A cysteine at the start of a Cys-Pro-Ala-Cys motif marks one edge of the site on this target, a glutaredoxin domain-containing protein from Candidatus Omnitrophica bacterium 4484_70.2. The binder is a 90-residue minibinder. Every structure and outcome here is a computed prediction, and none has been measured.

Target sequence: MTNLKKDIYLKLMEEIILFSGEGCPACDEVKKHLKNPSRIKIVDVTKDEDYARLAFENDILAIPTVAIKTSDGIKKCELKFEGNTVKAKCGNKEIIL

Starting binder: MKVVRKIKDGEPDLIHFIVPDSPLKFAVIPYYDEDDEDEEDRYIPFLFPNGGEISEAIKEKFLEYAEKVAKAKDEEEVEEILEEFAKALQ

Predicted structure:
Amino acid sequence: MTNLKKDIYLKLMEEIILFSGEGCPACDEVKKHLKNPSRIKIVDVTKDEDYARLAFENDILAIPTVAIKTSDGIKKCELKFEGNTVKAKCGNKEIIL
Amino acid sequence: MKVVRKIKDGEPDLIHFIVPDSPLKFAVIPYYDEDDEDEEDRYIPFLFPNGGEISEAIKEKFLEYAEKVAKAKDEEEVEEILEEFAKALQ
């Protein structure tokens, strides 16, 4: 696989994950303002031990947290509210959620 | 600290630790792999807002305490570690 094809493949395999949990009003506010919920895998770390372990192993210890998962690992994003819009800043890239 | 437990068939056990008059709340998931007798981690902790915002500095500081919680022997030790964390922020 050439470097160009690998870059395209990794980009197509990006998975946006919202780590949330029961009893979390801030998590509910994020969910309420999602504009693209079908593009986001919403997981509940209080109900899914596999995702709780995945979060813990990657030093994702606070909720709500948005991260991008690729074949290379998980990258935490900075969550921002701008009016009624929720955005994730993932390195140099911003994603409207 | 207020401790609230939820035990429901088909879901993991869940323990909330709530710090009065604080932006801090914790969800702790007890976990045990009965086929792994060398299992070191017994709890998975999460920090989340309780009416306020939690800065990135607070989240980063929690990393050390979360590792201690993961290896706690029982819920009493978990509570002690989380109380220590909450006091360290004052």

That cysteine is the target's Cys24. The site also includes its loop at Val45 to Lys47, a helix bearing Ala52, Arg53 and Phe56, and a loop from Asp59 to Ile63. Each mutant of the binder is compared with the incumbent, the best design so far, which is initially the starting sequence.

The binder's Pro45 rests on target Phe56, while its Phe46 sits among target Val45, Ala52, Ala55 and Leu61. What do P45I and F46V do to this fourth strand? The mutant ranks far worse, with no reliable placement on the target. Valine probably fills too little of the ring's hydrophobic pocket, though losing proline's backbone constraint may also matter.

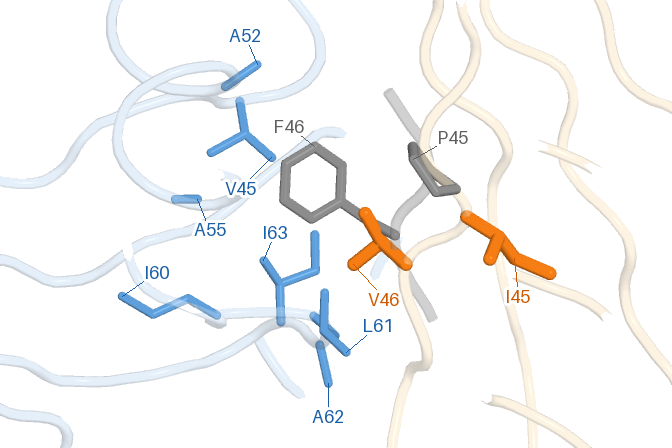
F46V and P45I near target Val45, Ala52, Ala55 and Leu61, with old side chains gray, new ones orange and target residues blue. Only one of the repeated predictions is pictured each time, with dashes for its possible hydrogen bonds; the discussion ignores those that don't recur across predictions.

Consider L14F, L47F and K59R. The binder's Leu14 touches target Thr46, Leu47 forms backbone hydrogen bonds with target Leu61 and Ile63, and Lys59 lies against target Ala62. How do three larger side chains fare? They rank far worse, and the complex becomes uncertain. A ring at 47 could crowd the paired backbones, but it cannot be singled out.

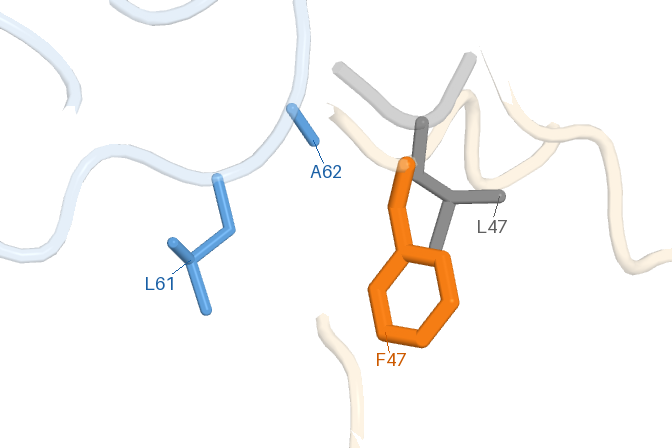
L47F beside target Leu61 and Ala62.

Binder Lys6 forms a salt bridge with target Glu22, Leu47 pairs with the target backbone, and Leu63, in the helix, touches target Asp59 and Leu61. What follows from K6R, L47I and L63V? This mutant ranks better and becomes the incumbent. Arg6 keeps the bridge and adds a hydrogen bond to the backbone of target Thr46. Ile47 keeps the pairing and gains target Ala62, while Val63 retains only Leu61. Binder Glu11 and Pro12 leave target Lys47, and Glu11 no longer sits near the like-charged Glu22. Arginine's reach, isoleucine's preference for strands and reduced repulsion could all contribute.

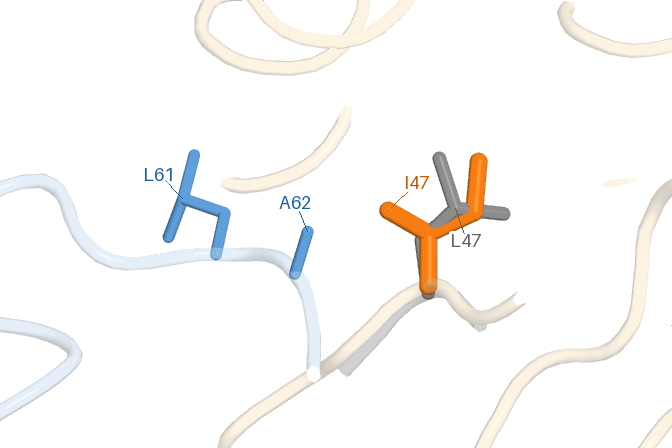
L47I beside target Leu61 and Ala62.

Binder Ala27 grazes target Thr46, and the loop residues Glu34 and Asn50 have no lasting partner. Where do A27W, E34Y and N50L leave the design? It ranks far worse, without a dependable bound arrangement. The old contacts do not explain this, though tryptophan's bulk or the loss of polar loop residues might.

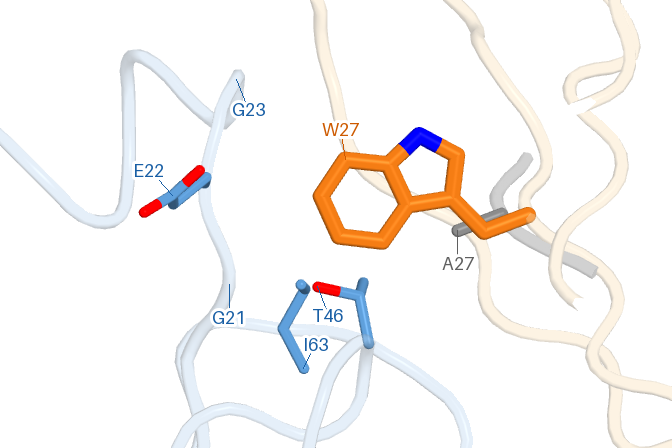
A27W near target Gly21, Glu22, Gly23, Thr46 and Ile63.

The binder's Tyr31 touches target Glu49 and hydrogen-bonds to Arg53, while its Ile44 lies over target Ala52, Arg53 and Phe56. How do Y31V and I44L compare? The pair ranks better, and both mutations join the incumbent. Val31 still touches Glu49 but gives up the hydrogen bond, and Leu44 keeps isoleucine's partners. Leucine may fit the helix surface more comfortably, and an exposed hydrogen bond may be worth little, but the contacts alone do not account for the gain.

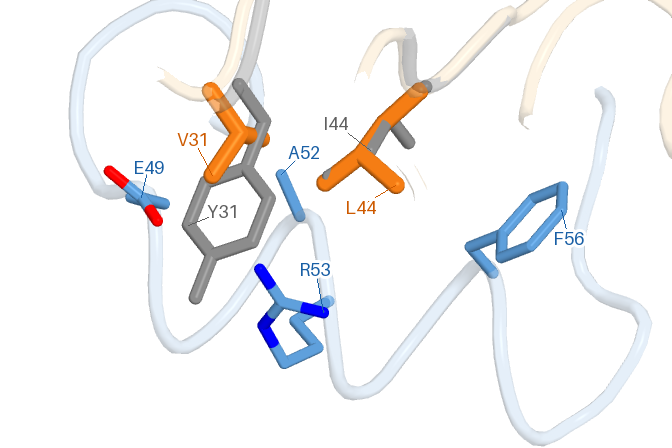
I44L and Y31V with target Glu49, Ala52, Arg53 and Phe56.

What happens with F46Y, K59N and A66G, given that binder Phe46 occupies the hydrophobic pocket, Lys59 meets target Ala62 and Ala66 meets target Leu61? The result ranks far worse. Tyr46 hydrogen-bonds to the backbone of target Ala52 but loses Ala55. Asn59 and Gly66 only brush the target, and binder Val31 leaves target Glu49. A new hydrogen bond seems poor compensation for looser packing, and glycine may also destabilize the binder's helix.

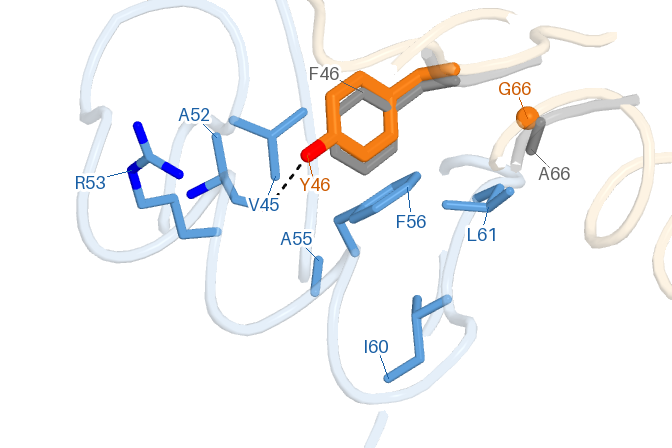
F46Y and A66G with target Val45, Ala52, Ala55, Phe56 and Leu61.

Binder Ile29 covers target Val45 and Thr46, and Phe62 leans on target Leu61. What is the effect of I29V and F62I? The mutant ranks far worse, and its position on the target is unresolved. Both replacements remain hydrophobic but are smaller, which suggests that volume matters at one or both positions.

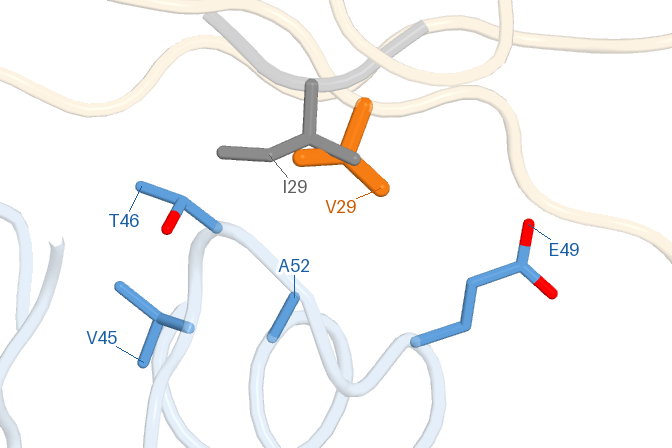
I29V near target Val45, Thr46, Glu49 and Ala52.

Take L14Y, E34Y and F48G. Binder Leu14 meets target Thr46, Glu34 has no steady partner, and Phe48 lies across target Gly23, Cys24 and Ile63. How does this combination do? It ranks far worse, yielding no trustworthy complex. Glycine removes the ring beside the cysteine and makes the strand more flexible, a plausible cause, although either tyrosine could share the blame.

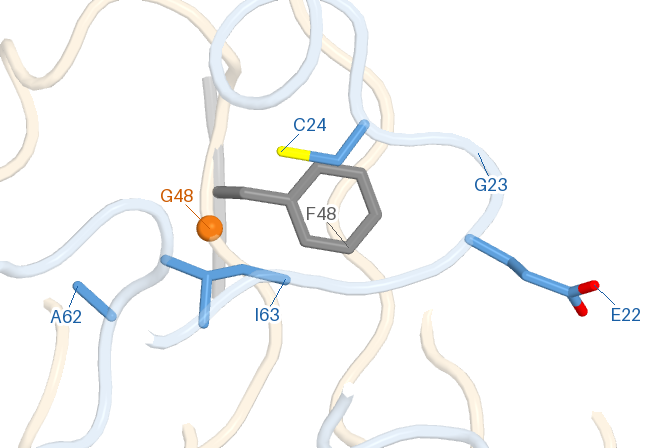
F48G, laid onto the earlier design's pose, with target Gly23, Cys24 and Ile63.

The binder's Pro45 contacts target Phe56, and its Ile47 touches target Ala62 while pairing with Leu61 and Ile63. What comes of P45N and I47A? No convincing placement emerges for a mutant that ranks far worse. Alanine can still make backbone hydrogen bonds, so lost nonpolar surface or a less well-shaped strand is the likelier explanation.

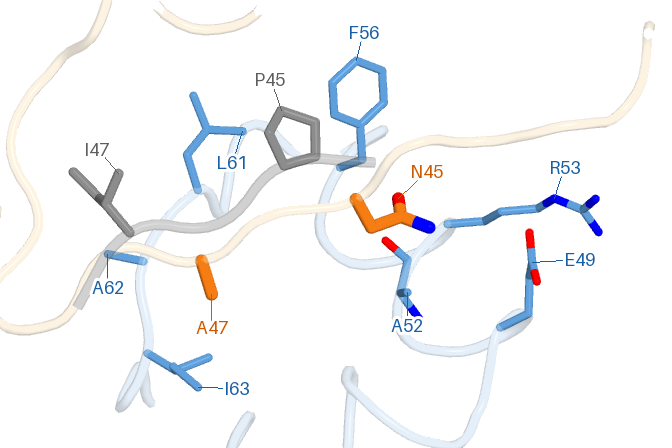
I47A and P45N with target Phe56, Leu61, Ala62 and Ile63.

Binder Ala27 only skims target Thr46, Glu34 has no regular contact, and Lys59 rests on target Ala62. What about A27W, E34Y and K59L? This combination ranks far worse. Trp27 spreads over target Gly21, Glu22, Cys24, Thr46 and Ile63, Leu59 keeps Ala62, and Tyr34 finds no partner. Binder Glu11 and Pro12 regain target Lys47, but Arg6 loses its salt bridge, Lys25 its hydrogen bond to target Gly23, and Ile29 its contact with target Thr46. The large ring appears to gain its contacts at its neighbors' expense.

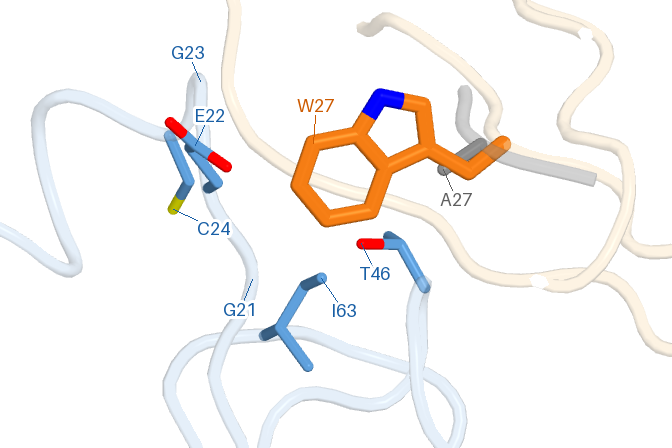
A27W with target Gly21, Glu22, Cys24, Thr46 and Ile63.

Now A27W comes with I54L and V63K. Besides Ala27's faint contact, binder Ile54 has no steady partner and Val63 touches target Leu61. Where does this mutant stand? It ranks about the same, so the incumbent stays. Trp27 makes similar contacts, adding target Val45, and the same interactions of binder Arg6, Lys25 and Ile29 disappear. Binder Glu11 and Pro12 again reach target Lys47, with Pro12 also touching Thr46. Leu54 stays clear, while Lys63 keeps Leu61 and forms a salt bridge with target Asp59. That bridge may offset the losses, or E34Y or K59L may have caused the previous drop. Tryptophan alone does not dictate the outcome.

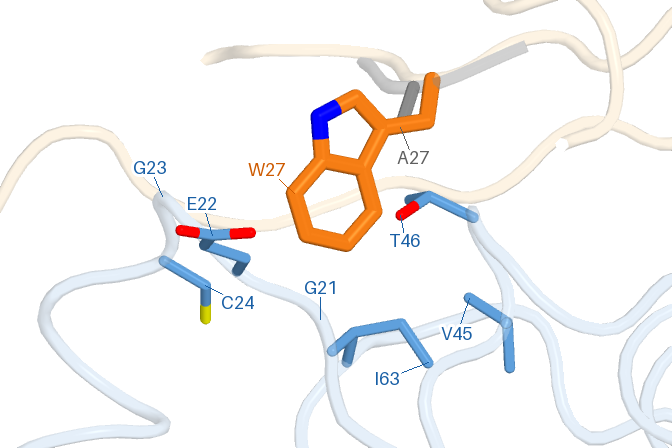
A27W with target Glu22, Cys24, Val45, Thr46 and Ile63.

How do L14F, K25Q and D33H perform, when binder Leu14 touches target Thr46, Lys25 hydrogen-bonds to the backbone of target Gly23, and Asp33 has no lasting contact? They rank worse. Phe14 reaches target Glu22 as well as Thr46, Gln25 loses touch, and His33 grazes target Arg53. Binder Arg6 loses both its salt bridge and its hydrogen bond, perhaps because the new ring intrudes on its partners.

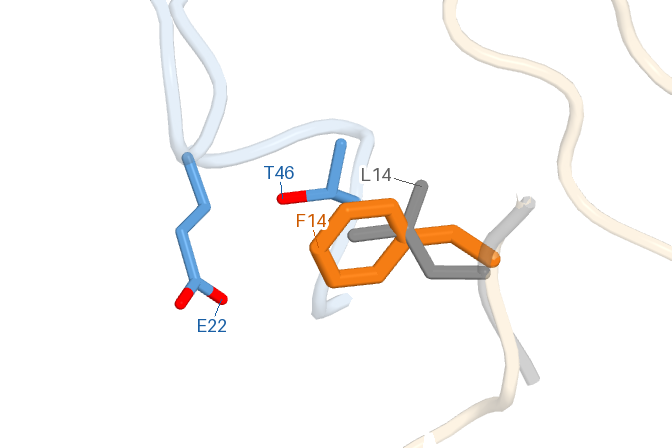
L14F beside target Glu22 and Thr46.

Binder Arg6 links target Glu22 and Thr46, and Leu44 covers target Ala52, Arg53 and Phe56. What do R6V and L44A bring? The design ranks far worse and has no well-defined binding position. Valine cannot make arginine's polar contacts, and alanine probably leaves the helix patch uncovered, so separate parts of the interface may suffer together.

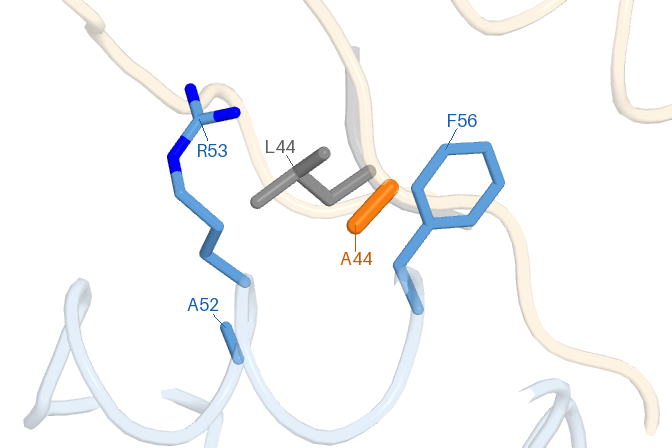
L44A facing target Ala52, Arg53 and Phe56.

The binder's Asp13 brushes target Thr46, His16 hydrogen-bonds to the backbone of target Glu22, and Ala66 sits against target Leu61. How does the design respond to D13Y, H16Y and A66L? It ranks far worse, and the prediction cannot place it reliably. Tyrosine may be too long to reproduce histidine's bond, or leucine too large for alanine's space.

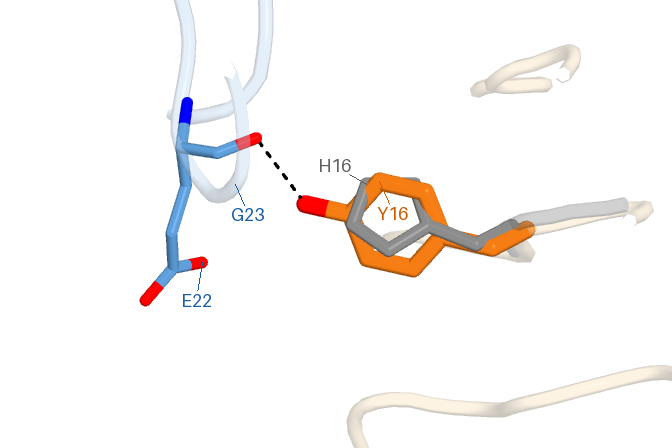
H16Y beside target Glu22 and Gly23.

Binder Lys25 bonds to the backbone of target Gly23, and Phe48 covers Gly23, Cys24 and Ile63. What results from K25E and F48D? The mutant ranks far worse, with no credible docked structure. Glutamate cannot donate lysine's hydrogen bond, and aspartate puts charge against a largely nonpolar patch. Both may also be repelled by target Glu22.

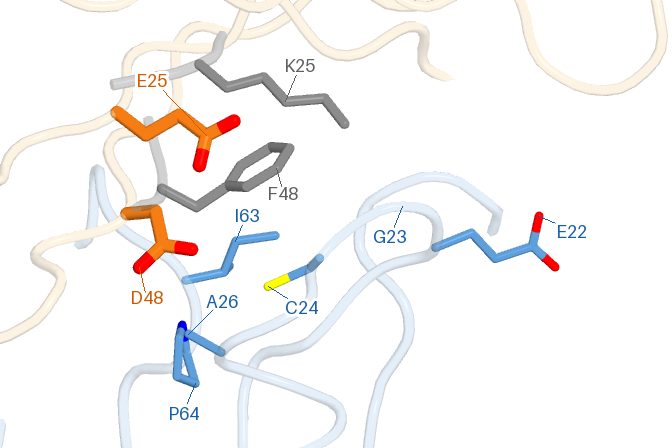
F48D and K25E near target Glu22, Gly23, Cys24 and Ile63.

Consider I29K, F46A and A70S. Binder Ile29 touches target Val45 and Thr46, Phe46 fills the adjoining pocket, and Ala70 meets target Phe56. What is their combined effect? Together they rank far worse and leave the binding mode uncertain. A largely emptied pocket with a charge beside it is a likely cause, and serine makes the contact with Phe56 more polar.

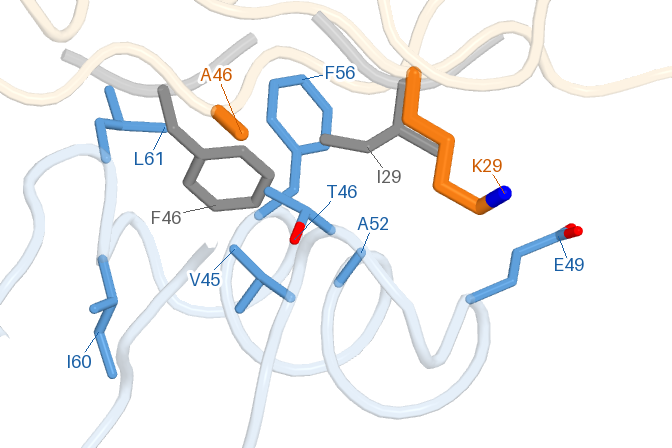
F46A and I29K, laid onto the earlier design's pose, with target Val45, Thr46, Ala52 and Leu61.

Binder Arg6 holds target Glu22 and the Thr46 backbone, whereas Ile54 has no steady partner. How does R6V fare alongside I54L? This mutant ranks worse. Neither Val6 nor Leu54 keeps a contact with the target, so the loss of arginine's interactions is the likelier reason. The steeper fall with R6V and L44A suggests that Leu44 matters too.

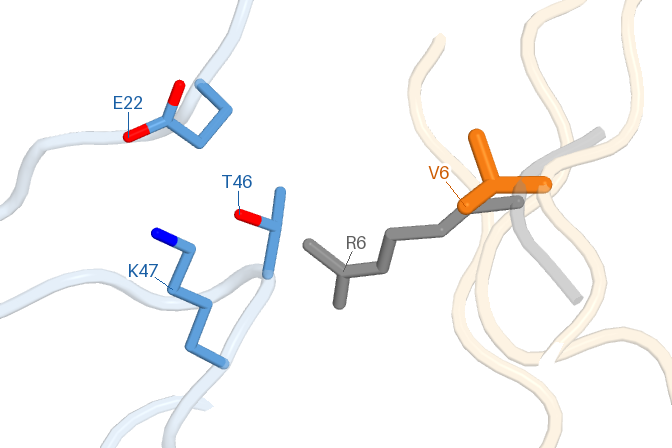
R6V near target Glu22, Thr46 and Lys47.

The best design carries K6R, Y31V, I44L, L47I and L63V. It ranks far better than the start, and its interface is predicted with confidence.

Final binder: MKVVRRIKDGEPDLIHFIVPDSPLKFAVIPVYDEDDEDEEDRYLPFIFPNGGEISEAIKEKFVEYAEKVAKAKDEEEVEEILEEFAKALQ

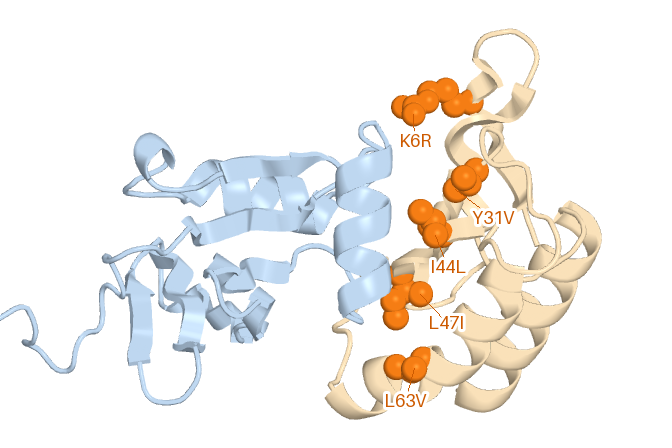
The final complex, with the target pale blue, the binder pale orange and side chains that differ from the start as orange spheres.

For this target, the predictions favor a hydrophobic binder strand paired with the backbone of target Leu61 and Ile63. Along it, they favor Leu44 and Pro45 against target Phe56, Phe46 in the pocket between target Val45, Ala52, Ala55 and Leu61, Ile47 against target Ala62, and Phe48 over the Cys24 patch. Binder Ile29, Phe62, Val63, Ala66 and Ala70 extend the nonpolar surface, with Lys59 resting on target Ala62 and a compact Val31 beside target Glu49. Around target Glu22, Gly23 and Thr46, they favor hydrogen-bond donors, namely binder Arg6, His16 and Lys25, with a modestly sized Leu14 alongside.

The predictions argue against shrinking or charging the central hydrophobic residues, adding acids near target Glu22, or adding rings that displace existing polar contacts. Because the mutations come in groups, these preferences are firmer for the overall pattern than for any single position.